The starting design is an antibody Fv modelled against a translation initiation factor SUI1 family protein from Chloroflexota.

Target sequence: MSNNKTVWSSEEGDLRKKQSASHTKSLPPQQQTIYLHRETSGRNGTPVSLVKNLVLSAEDMKALAKKLKQQCGTGGTIKDGVIEIQGEHRQKIAEILMKLGYKVKIAGG

Starting design: VH: QVQLVQSGAEVKKPGASVKVSCKAFGYTFTSYDMHWVRQAPGQGLEWVGWINPNGGITNYAQKFQGRVTMTRDTSISTAYMELSRLRSDDTAVYYCARESPVGNAFEIWGQGTMVTVSS VL: DIQMTQSPSSVSASVGDRVTIACRASESVMHWVNWYQQRPGKAPQLLIYAASKLQSGVPSRFSGSGSGTDFTLTINSLQPEDFATYYCQQALMEPYTFGGGTKLEIK

Here is the predicted structure of the unmutated complex.
């Protein structure tokens, strides 16, 4: 089991079907729980804040990523439905998302 | 009325496993994460982990990684926590608790299940 | 992990008294602190969430305050049913950690 991720049970192989980002309709923020993780990235080991479990259209995800980058004052990207924000900003990102109506969980680490 | 009803007390030997159930009533089971919290006799509260009942996705406190498995059966609105390789310091009351939509608070609690581990 | 230090560990008081219980986080948890009441032999019950917001059905004699690292629970005009153990809990970051508890006893 990964200590940085929600663990999928092999005996409970029934996951909700993931929708592709290009065809996903956004859920209202109040219907989503967002997970914030920290990882290292690049050859320098720079911390990266990961915003996971979003159910947003491609347009809404791009808009959210832009808002997070602007408010954290840093760069970022979207990779495989995950918003990546350079640096350790999980508490600030949580505050922003909660103000937008999302339920947010910050993983330890 | 909203409530969580847990399985009865268990007595186990060290090295065994225990599986505690938590049946939900009066709300949409799949809409809220279910947490597990334990309390050793005369001690405080310790968070074990949570399960999202809709997809079965879990997250566990590092202390329990590799020994705890949380599952659910949505057809009967029941969450389960299994703890393996029991030792005497696992003796505790185990609670399931439904998460609040706000504040990451534990709004609804089961009555608790006493698990006693003794040789 | 964020540690929650709760004081006092116990307090003896009379019906009608005002009691204040303190909780300190080892690092800022902003306003994400919850308070629970646990009567002997019973499950905990949520009293206060987000530092100061009263859970539905909880009497107004309970109040919470604080932000950052320092939080308090105040009980005005104690009633017989208030003699219990009280726990604070940080809800910002996993693992969610609880204070050691404050046992409130009848004098």
């Amino acid at each position: 089991m990964s200590n940085n991720k929600t663990v999928w049970s092999s005996e409970e192989g029934d996951l909700r079907k993931k929708q592709s980002a290009s065809h996903t309709k956004s859920l209202p923020p109040q219907q989503q729980t967002i997970y914030l993780h920290r990882e290292t990235s690049g050859r320098n080991g720079t911390p990266v804040s990961l915003v996971k479990n979003l159910v947003l259209s491609a347009e809404d995800m791009k808009a959210l990523a832009k808002k997070l980058k602007q408010q954290c004052g840093t760069g970022g990207t979207i990779k495989d439905g995950v918003i990546e924000i350079q640096g350790e900003h999980r508490q600030k990102i949580a505050e922003i998302l909660m103000k937008l109506g999302y339920k947010v969980k910050i993983a330890g680490g | 009325q909203v409530q969580l009803v847990q399985s009865g007390a268990e007595v186990k030997k060290p090295g065994a496993s225990v599986k505690v159930s938590c049946k939900a009533f009066g709300y949409t089971f799949t809409s809220y994460d279910m947490h597990w919290v334990r309390q050793a006799p005369g001690q405080g509260l310790e968070w074990v982990g949570w399960i999202n009942p809709n997809g079965g996705i879990t997250n566990y406190a590092q202390k329990f990684q590799g020994r705890v498995t949380m599952t659910r059966d949505t057809s009967i609105s029941t969450a389960y926590m299994e703890l393996s390789r029991l030792r005497s310091d696992d003796t505790a009351v185990y609670y399931c608790a439904r998460e609040s939509p706000v504040g990451n608070a534990f709004e609804i609690w089961g009555q608790g299940t006493m698990v006693t581990v003794s040789s | 992990d964020i540690q929650m230090t709760q004081s006092p560990s116990s307090v003896s008081a009379s019906v009608g008294d005002r009691v204040t219980i303190a909780c300190r986080a080892s690092e800022s948890v902003m306003h994400w602190v919850n308070w629970y009441q646990q009567r002997p032999g019973k499950a905990p019950q949520l009293l206060i969430y987000a530092a100061s917001k009263l859970q539905s059905g909880v009497p107004s004699r309970f109040s919470g305050s604080g932000s950052g690292t320092d939080f308090t629970l105040t009980i005005n005009s104690l009633q017989p049913e208030d003699f219990a153990t009280y726990y604070c809990q940080q809800a910002l970051m996993e693992p969610y950690t609880f204070g050691g508890g404050t046992k409130l006893e009848i004098k």

Residues are numbered sequentially along each chain, not by an antibody numbering scheme. Every structure and every effect on binding described here is a computed prediction, not a measurement.

The antibody sits over the target strand running from K103 to I106. Heavy-chain D33 and E99 form salt bridges with target K105, and E99 also pairs with target K103. Heavy-chain W50 rests against target Y35 and K105, while heavy-chain S100 and N104 hydrogen-bond to the strand. Light-chain L92, M93 and E94 gather around target I106, and light-chain M30 and W32 meet a target helix at E95 and M98.

## Candidate 1

What happens when light-chain W32->Q replaces an aromatic ring with an amide?

Result: The candidate is a better predicted binder and becomes the baseline. Tryptophan lies against target M98, and glutamine does the same. A large ring seems unnecessary for touching this methionine, although the contacts do not explain why glutamine is preferred.

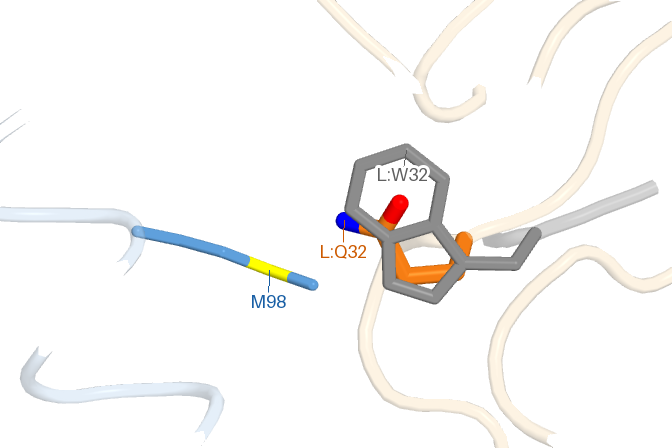
Light-chain W32->Q is shown beside target M98, with the old side chain gray, the new one orange and the target blue. These views use one predicted model apiece and draw its polar contacts as dashes; only those that persist from model to model count as bonds in the text.

## Candidate 2

How does the more polar side chain of heavy-chain V102->Q fare?

Result: The change is predicted to be neutral, and the baseline stays. Valine and glutamine both only graze target K103, so this position probably contributes little. Light-chain E94 gains contact with target I106 and A107, without evident benefit.

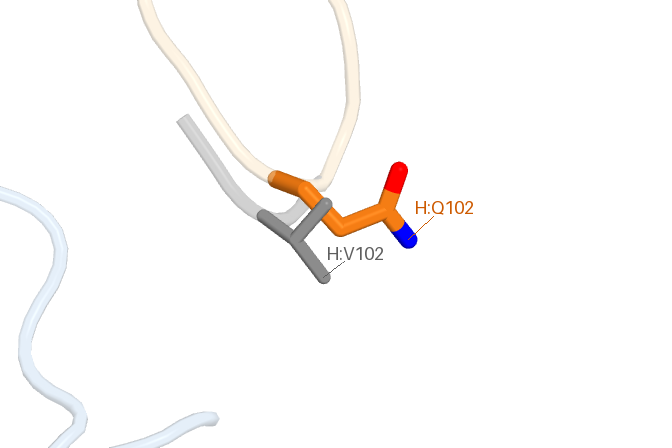
Heavy-chain V102->Q is shown, with no target residue near enough to draw.

## Candidate 3

What is the joint effect of heavy-chain G55->N, heavy-chain P101->K and light-chain Y96->W?

Result: The calculation favors the combination, and all three changes enter the baseline. Light-chain W96 settles against target K105, which tyrosine hardly reaches. Heavy-chain residue 55 trades a faint contact with target E12 for one with target N53, and residue 101 stays marginal to target K103.

The pose shifts, adding a hydrogen bond from heavy-chain N52 to target Y35 and bringing light-chain E94 against target I106 and A107. A broad indole plausibly suits the hydrocarbon part of a lysine, but no single change can take the credit.

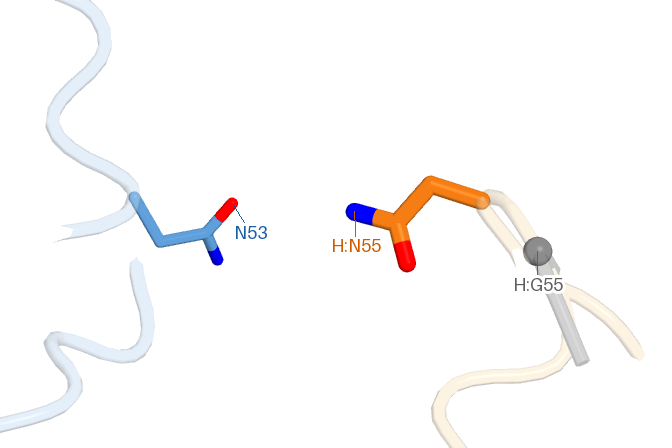
Heavy-chain G55->N is shown near target N53.

## Candidate 4

What does heavy-chain N104->E do next to the target's lysines?

Result: It is predicted to impair binding severely and is dropped. Both asparagine and glutamate hydrogen-bond to the backbone of target V104, so the contacts leave the loss unexplained. Nearby positive charges evidently do not guarantee that another acid will suit the site.

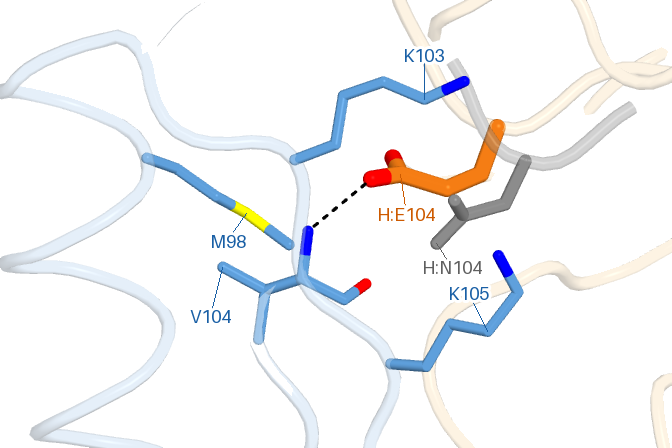
Heavy-chain N104->E is shown among target M98, K103, V104 and K105.

## Candidate 5

How do heavy-chain G103->D, heavy-chain E107->D and the reversal light-chain W96->Y perform together?

Result: This is a poorer predicted binder, so the baseline holds. Heavy-chain D103 makes a backbone hydrogen bond to target K103, which glycine only skims, and heavy-chain residue 107 has no lasting contact in either form. Light-chain Y96 gives up most of tryptophan's contact with target K105. That loss is a plausible cause, though it is not tested alone.

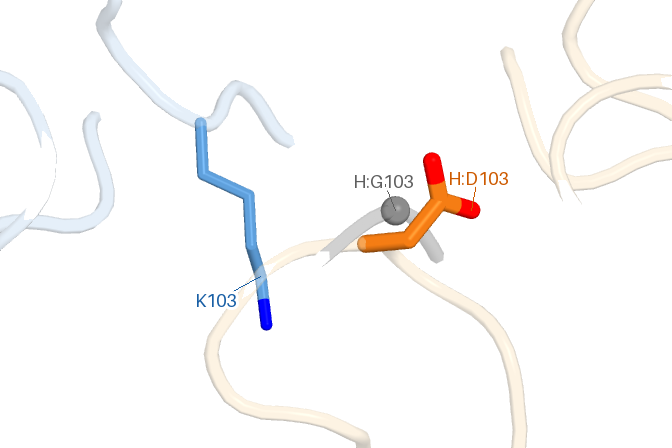
Heavy-chain G103->D is shown beside target K103.

## Candidate 6

What follows from shortening a hydrophobic side chain with light-chain L92->V?

Result: The change is computed to be unfavorable and is not kept. Leucine nestles against target Q91 and I106, whereas valine has only a backbone-to-backbone hydrogen bond with I106. Valine is probably too short to cover this patch between helix and strand.

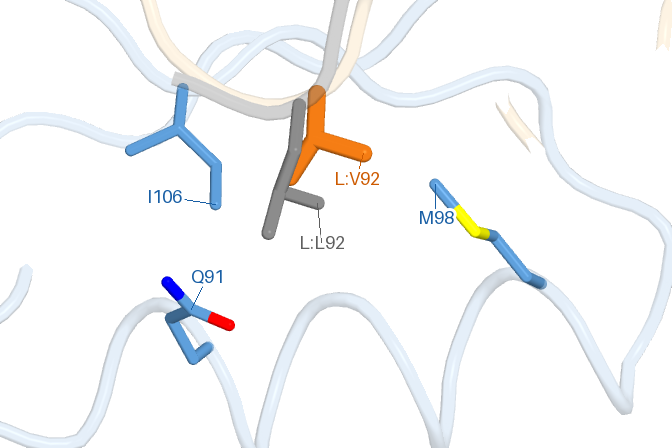
Light-chain L92->V is shown with target Q91, M98 and I106.

## Candidate 7

Does exchanging a branched side chain for a flexible one, heavy-chain I57->M, matter?

Result: Predicted binding is about the same, and isoleucine stays. Both residues lean on target Y35, which suggests that either nonpolar side chain can cover this ring.

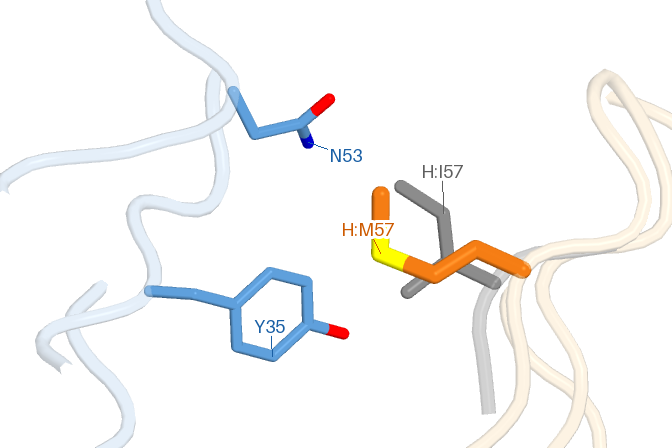
Heavy-chain I57->M is shown with target Y35 and N53.

## Candidate 8

What comes of combining heavy-chain I57->T, heavy-chain N104->L and light-chain Q32->W?

Result: The set is strongly disfavored by the calculation and is discarded. Threonine largely loses isoleucine's contact with target Y35. Leucine lies against target K103 and K105, but its nonpolar side chain cannot replace the hydrogen bond to target V104. Tryptophan restores contact with target M98, which glutamine by now only brushes.

Heavy-chain K101 and light-chain E94 also gain backbone hydrogen bonds. The losses at target Y35 and V104 may outweigh these gains, but their shares cannot be separated.

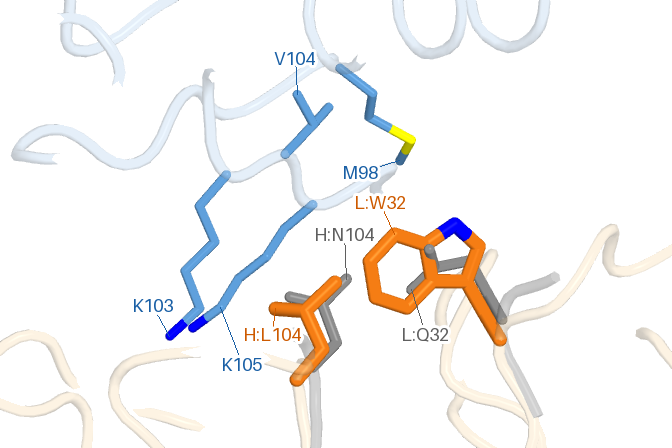
Heavy-chain N104->L and light-chain Q32->W are shown with target M98, K103, V104 and K105.

## Candidate 9

How does the design respond to three changes of charge, heavy-chain N104->D, light-chain M30->D and light-chain E94->K?

Result: They are predicted to be highly deleterious, and none is kept. In the baseline, these positions engage the target's V104 backbone, E95, and I106 and A107, respectively. The candidate cannot be placed reliably on the target, so its contacts are unknown. Repulsion between light-chain D30 and target E95 is one possible contributor.

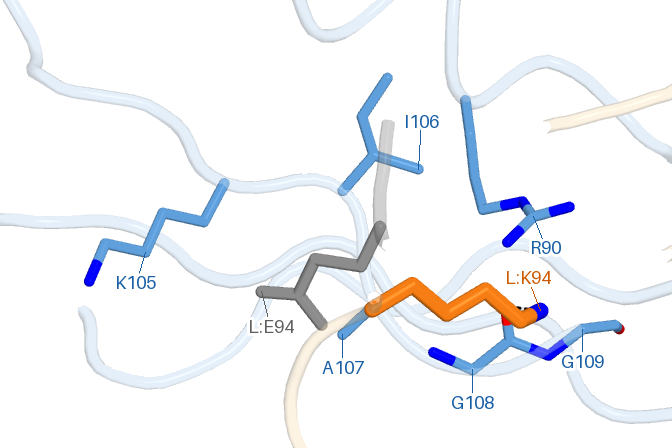
Light-chain E94->K is shown with target R90 and K105 through G109.

## Candidate 10

Where do heavy-chain M34->I, K101->L and N104->G leave the design?

Result: Together they make a poorer predicted binder, leaving the baseline in place. Heavy-chain residue 34 has no stable target contact before or after, and residue 101 remains at the fringe of target K103. Glycine loses asparagine's hydrogen bond to target V104, the likeliest explanation, though the other changes may contribute.

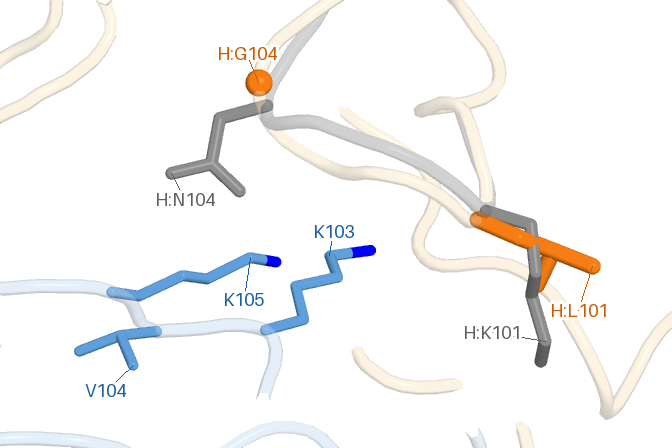
Heavy-chain N104->G and K101->L are shown with target K103, V104 and K105.

## Candidate 11

What is the effect of going from aromatic to aliphatic with heavy-chain W50->L?

Result: The change is predicted to impair binding, so tryptophan remains. Its ring spans target Y35 and K105, while leucine keeps only a slight touch on K105. New contacts from heavy-chain N104 and light-chain L92 do not compensate. The site appears to need a broad surface as well as hydrophobicity.

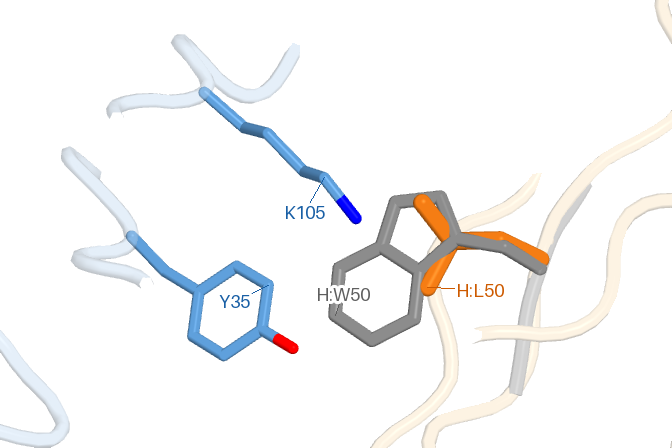
Heavy-chain W50->L is shown with target Y35 and K105.

## Candidate 12

How does a candidate with heavy-chain N59->Y, heavy-chain S100->E and light-chain W96->Q compare?

Result: The calculation disfavors it, and the baseline is unchanged. Tyrosine turns a faint contact with target A107 into a close one and hydrogen-bonds to the backbone of target G108. Glutamate retains serine's backbone hydrogen bond to target K103. Glutamine, however, loses tryptophan's contact with target K105. Light-chain E94 now meets that lysine, but may be no substitute for the ring.

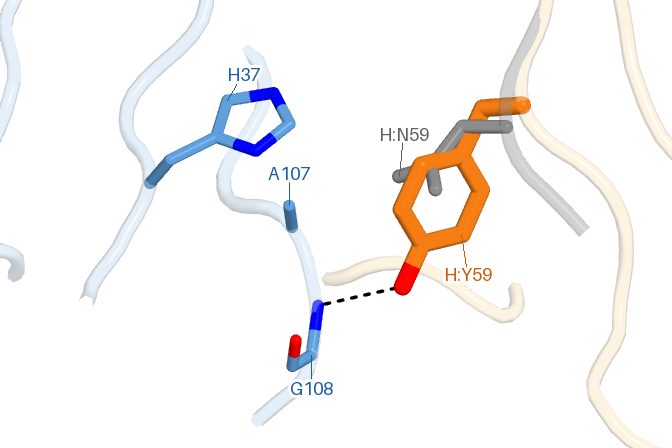
Heavy-chain N59->Y is shown with target H37, A107 and G108.

## Candidate 13

What happens when light-chain L92->F introduces an aromatic ring?

Result: The change is predicted to be beneficial and joins the baseline. Phenylalanine sits against target Q91 and I106, just as leucine does. Given the outcome with valine, a reasonable inference is that a larger nonpolar side chain fills this space more completely.

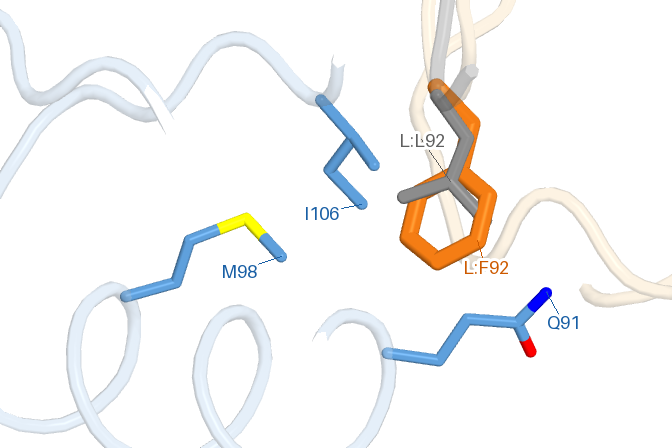
Light-chain L92->F is shown with target Q91, M98 and I106.

## Candidate 14

What does removing a small side chain, heavy-chain S100->G, do?

Result: It is computed to be unfavorable, and serine stays. In the current baseline, serine only grazes target K103, whereas glycine makes a backbone hydrogen bond to it. The pose shifts and other contacts with that lysine form, but heavy-chain N104 loses its hydrogen bond there, and heavy-chain E99 no longer lies closely along target K105. The lost contacts may be the more valuable ones.

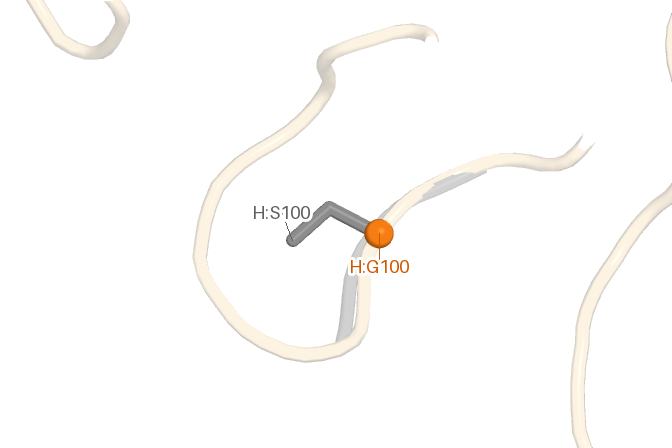
Heavy-chain S100->G is shown with the old binder laid onto the new pose and no target residue near enough to draw.

## Candidate 15

How does a bulkier residue at the same position, heavy-chain S100->I, fare?

Result: This candidate is also a poorer predicted binder and is set aside. Heavy-chain I100 and G103 gain backbone hydrogen bonds to target K103, while the same heavy-chain E99 and N104 contacts disappear as with glycine. Since smaller and larger residues share these losses, serine may help shape the loop for its neighbors.

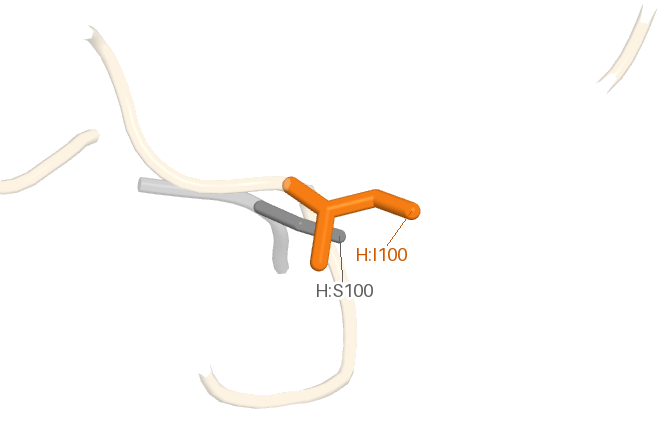
Heavy-chain S100->I is shown with the old binder overlaid on the new pose and no target residue within drawing range.

## Candidate 16

What do heavy-chain N55->F, heavy-chain S100->G and light-chain F92->H produce together?

Result: They give a far poorer predicted binder and are not carried forward. Heavy-chain F55 reaches target L15 and K18, where asparagine only skims target N53. Glycine again bonds through its backbone to target K103. Histidine keeps phenylalanine's partners and adds a hydrogen bond to target Q91.

The pose shifts, however, and heavy-chain D33 and N52 lose their hydrogen bonds to target Y35, while heavy-chain E99 loses its close fit to target K105. Glycine is already disfavored alone, and disturbing target Y35 may deepen the penalty.

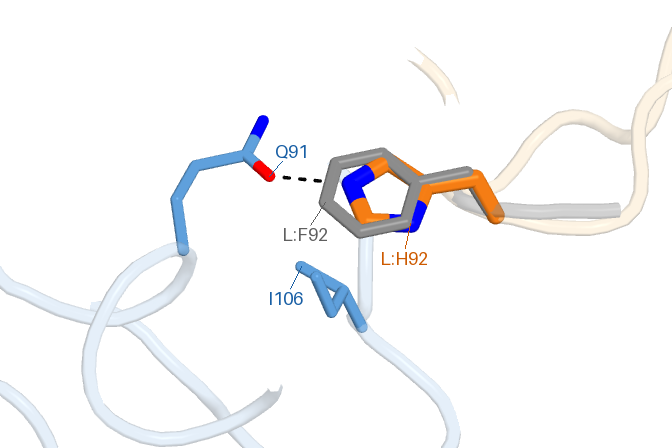
Light-chain F92->H is shown with target Q91 and I106, the old binder laid onto the new pose.

## Candidate 17

What is the outcome of trading an acid for an aromatic residue with heavy-chain E99->Y?

Result: The change is computed to be highly unfavorable, so glutamate is retained. Its salt bridges to target K103 and K105 vanish, tyrosine finds no consistent contact, and the antibody adopts a different pose. This suggests that the charge pairing anchors the interface.

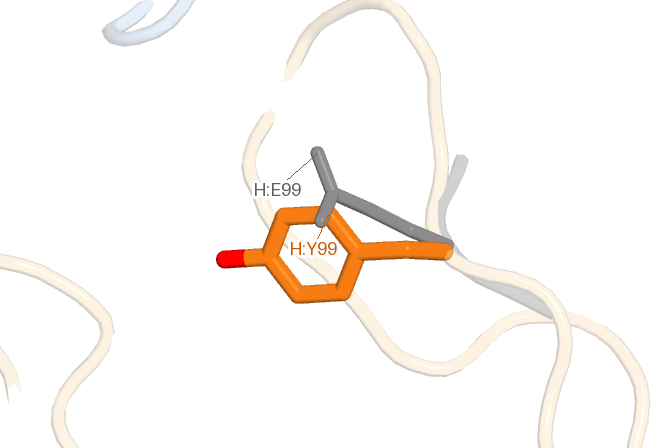
Heavy-chain E99->Y is shown with the old binder superimposed on the new pose and no target residue close enough to appear.

## Candidate 18

How do heavy-chain G103->Y, heavy-chain N104->I and light-chain M30->L affect the design?

Result: They are predicted to impair binding, and the baseline stands. Tyrosine, like glycine, hardly meets target K103. Isoleucine replaces asparagine's hydrogen bonds to target K103 and V104 with nonpolar contact along target K103 and K105. Leucine keeps methionine's contact with target E95 but misses target M98. The pose shifts and new backbone hydrogen bonds form, apparently too little to offset the losses, which cannot be ranked individually.

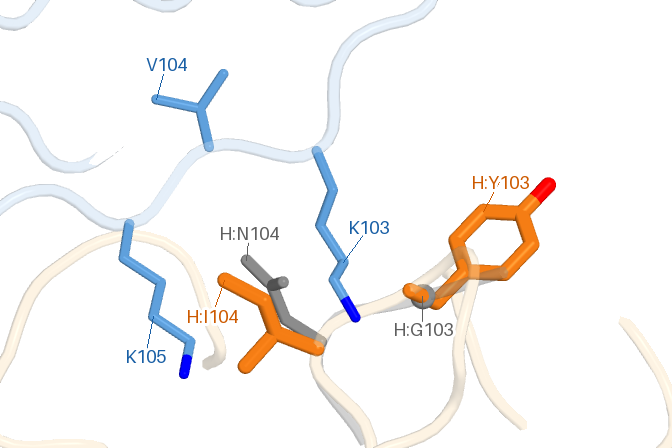
Heavy-chain N104->I and G103->Y are shown with target K103, V104 and K105, the old binder laid onto the new pose.

## The final design

The best design is candidate 13, which carries heavy-chain G55->N and P101->K with light-chain W32->Q, L92->F and Y96->W. It is a far better predicted binder than the start, although confidence in its modelled interface is moderate.

Final design: VH: QVQLVQSGAEVKKPGASVKVSCKAFGYTFTSYDMHWVRQAPGQGLEWVGWINPNNGITNYAQKFQGRVTMTRDTSISTAYMELSRLRSDDTAVYYCARESKVGNAFEIWGQGTMVTVSS VL: DIQMTQSPSSVSASVGDRVTIACRASESVMHQVNWYQQRPGKAPQLLIYAASKLQSGVPSRFSGSGSGTDFTLTINSLQPEDFATYYCQQAFMEPWTFGGGTKLEIK

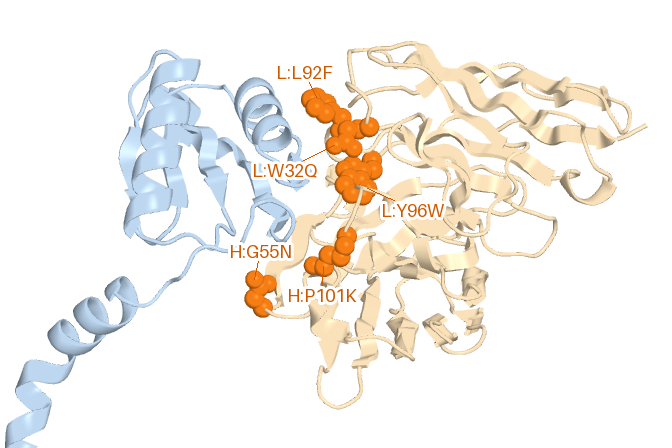
The whole final complex is shown with the target pale blue, the binder pale orange and the side chains that differ from the start as orange spheres.

## What this target wants

The predictions favor a binder that meets target K103 and K105 with both charge and surface. Acidic heavy-chain D33 and E99 supply the salt bridges, while tryptophans at heavy-chain 50 and light-chain 96 lie against target K105. Support for the latter tryptophan comes only from combined changes. Target Y35 takes nonpolar cover from heavy-chain W50 and I57 and hydrogen bonds from heavy-chain D33 and N52.

Along the strand, the calculations prefer the neutral amide of heavy-chain N104, since every candidate replacing it is disfavored, and serine at heavy-chain 100. They favor a large nonpolar residue at light-chain 92 against target Q91 and I106, and glutamine over tryptophan at light-chain 32. Light-chain M30 and M93 add contact with the helix, and the backbone of light-chain E94 pairs with target I106 and G108.

The predictions argue against removing the acid at heavy-chain 99, adding one at heavy-chain 104, or shrinking heavy-chain 50 or light-chain 92. They also give no reward for extra hydrogen bonds gained at the expense of these central contacts.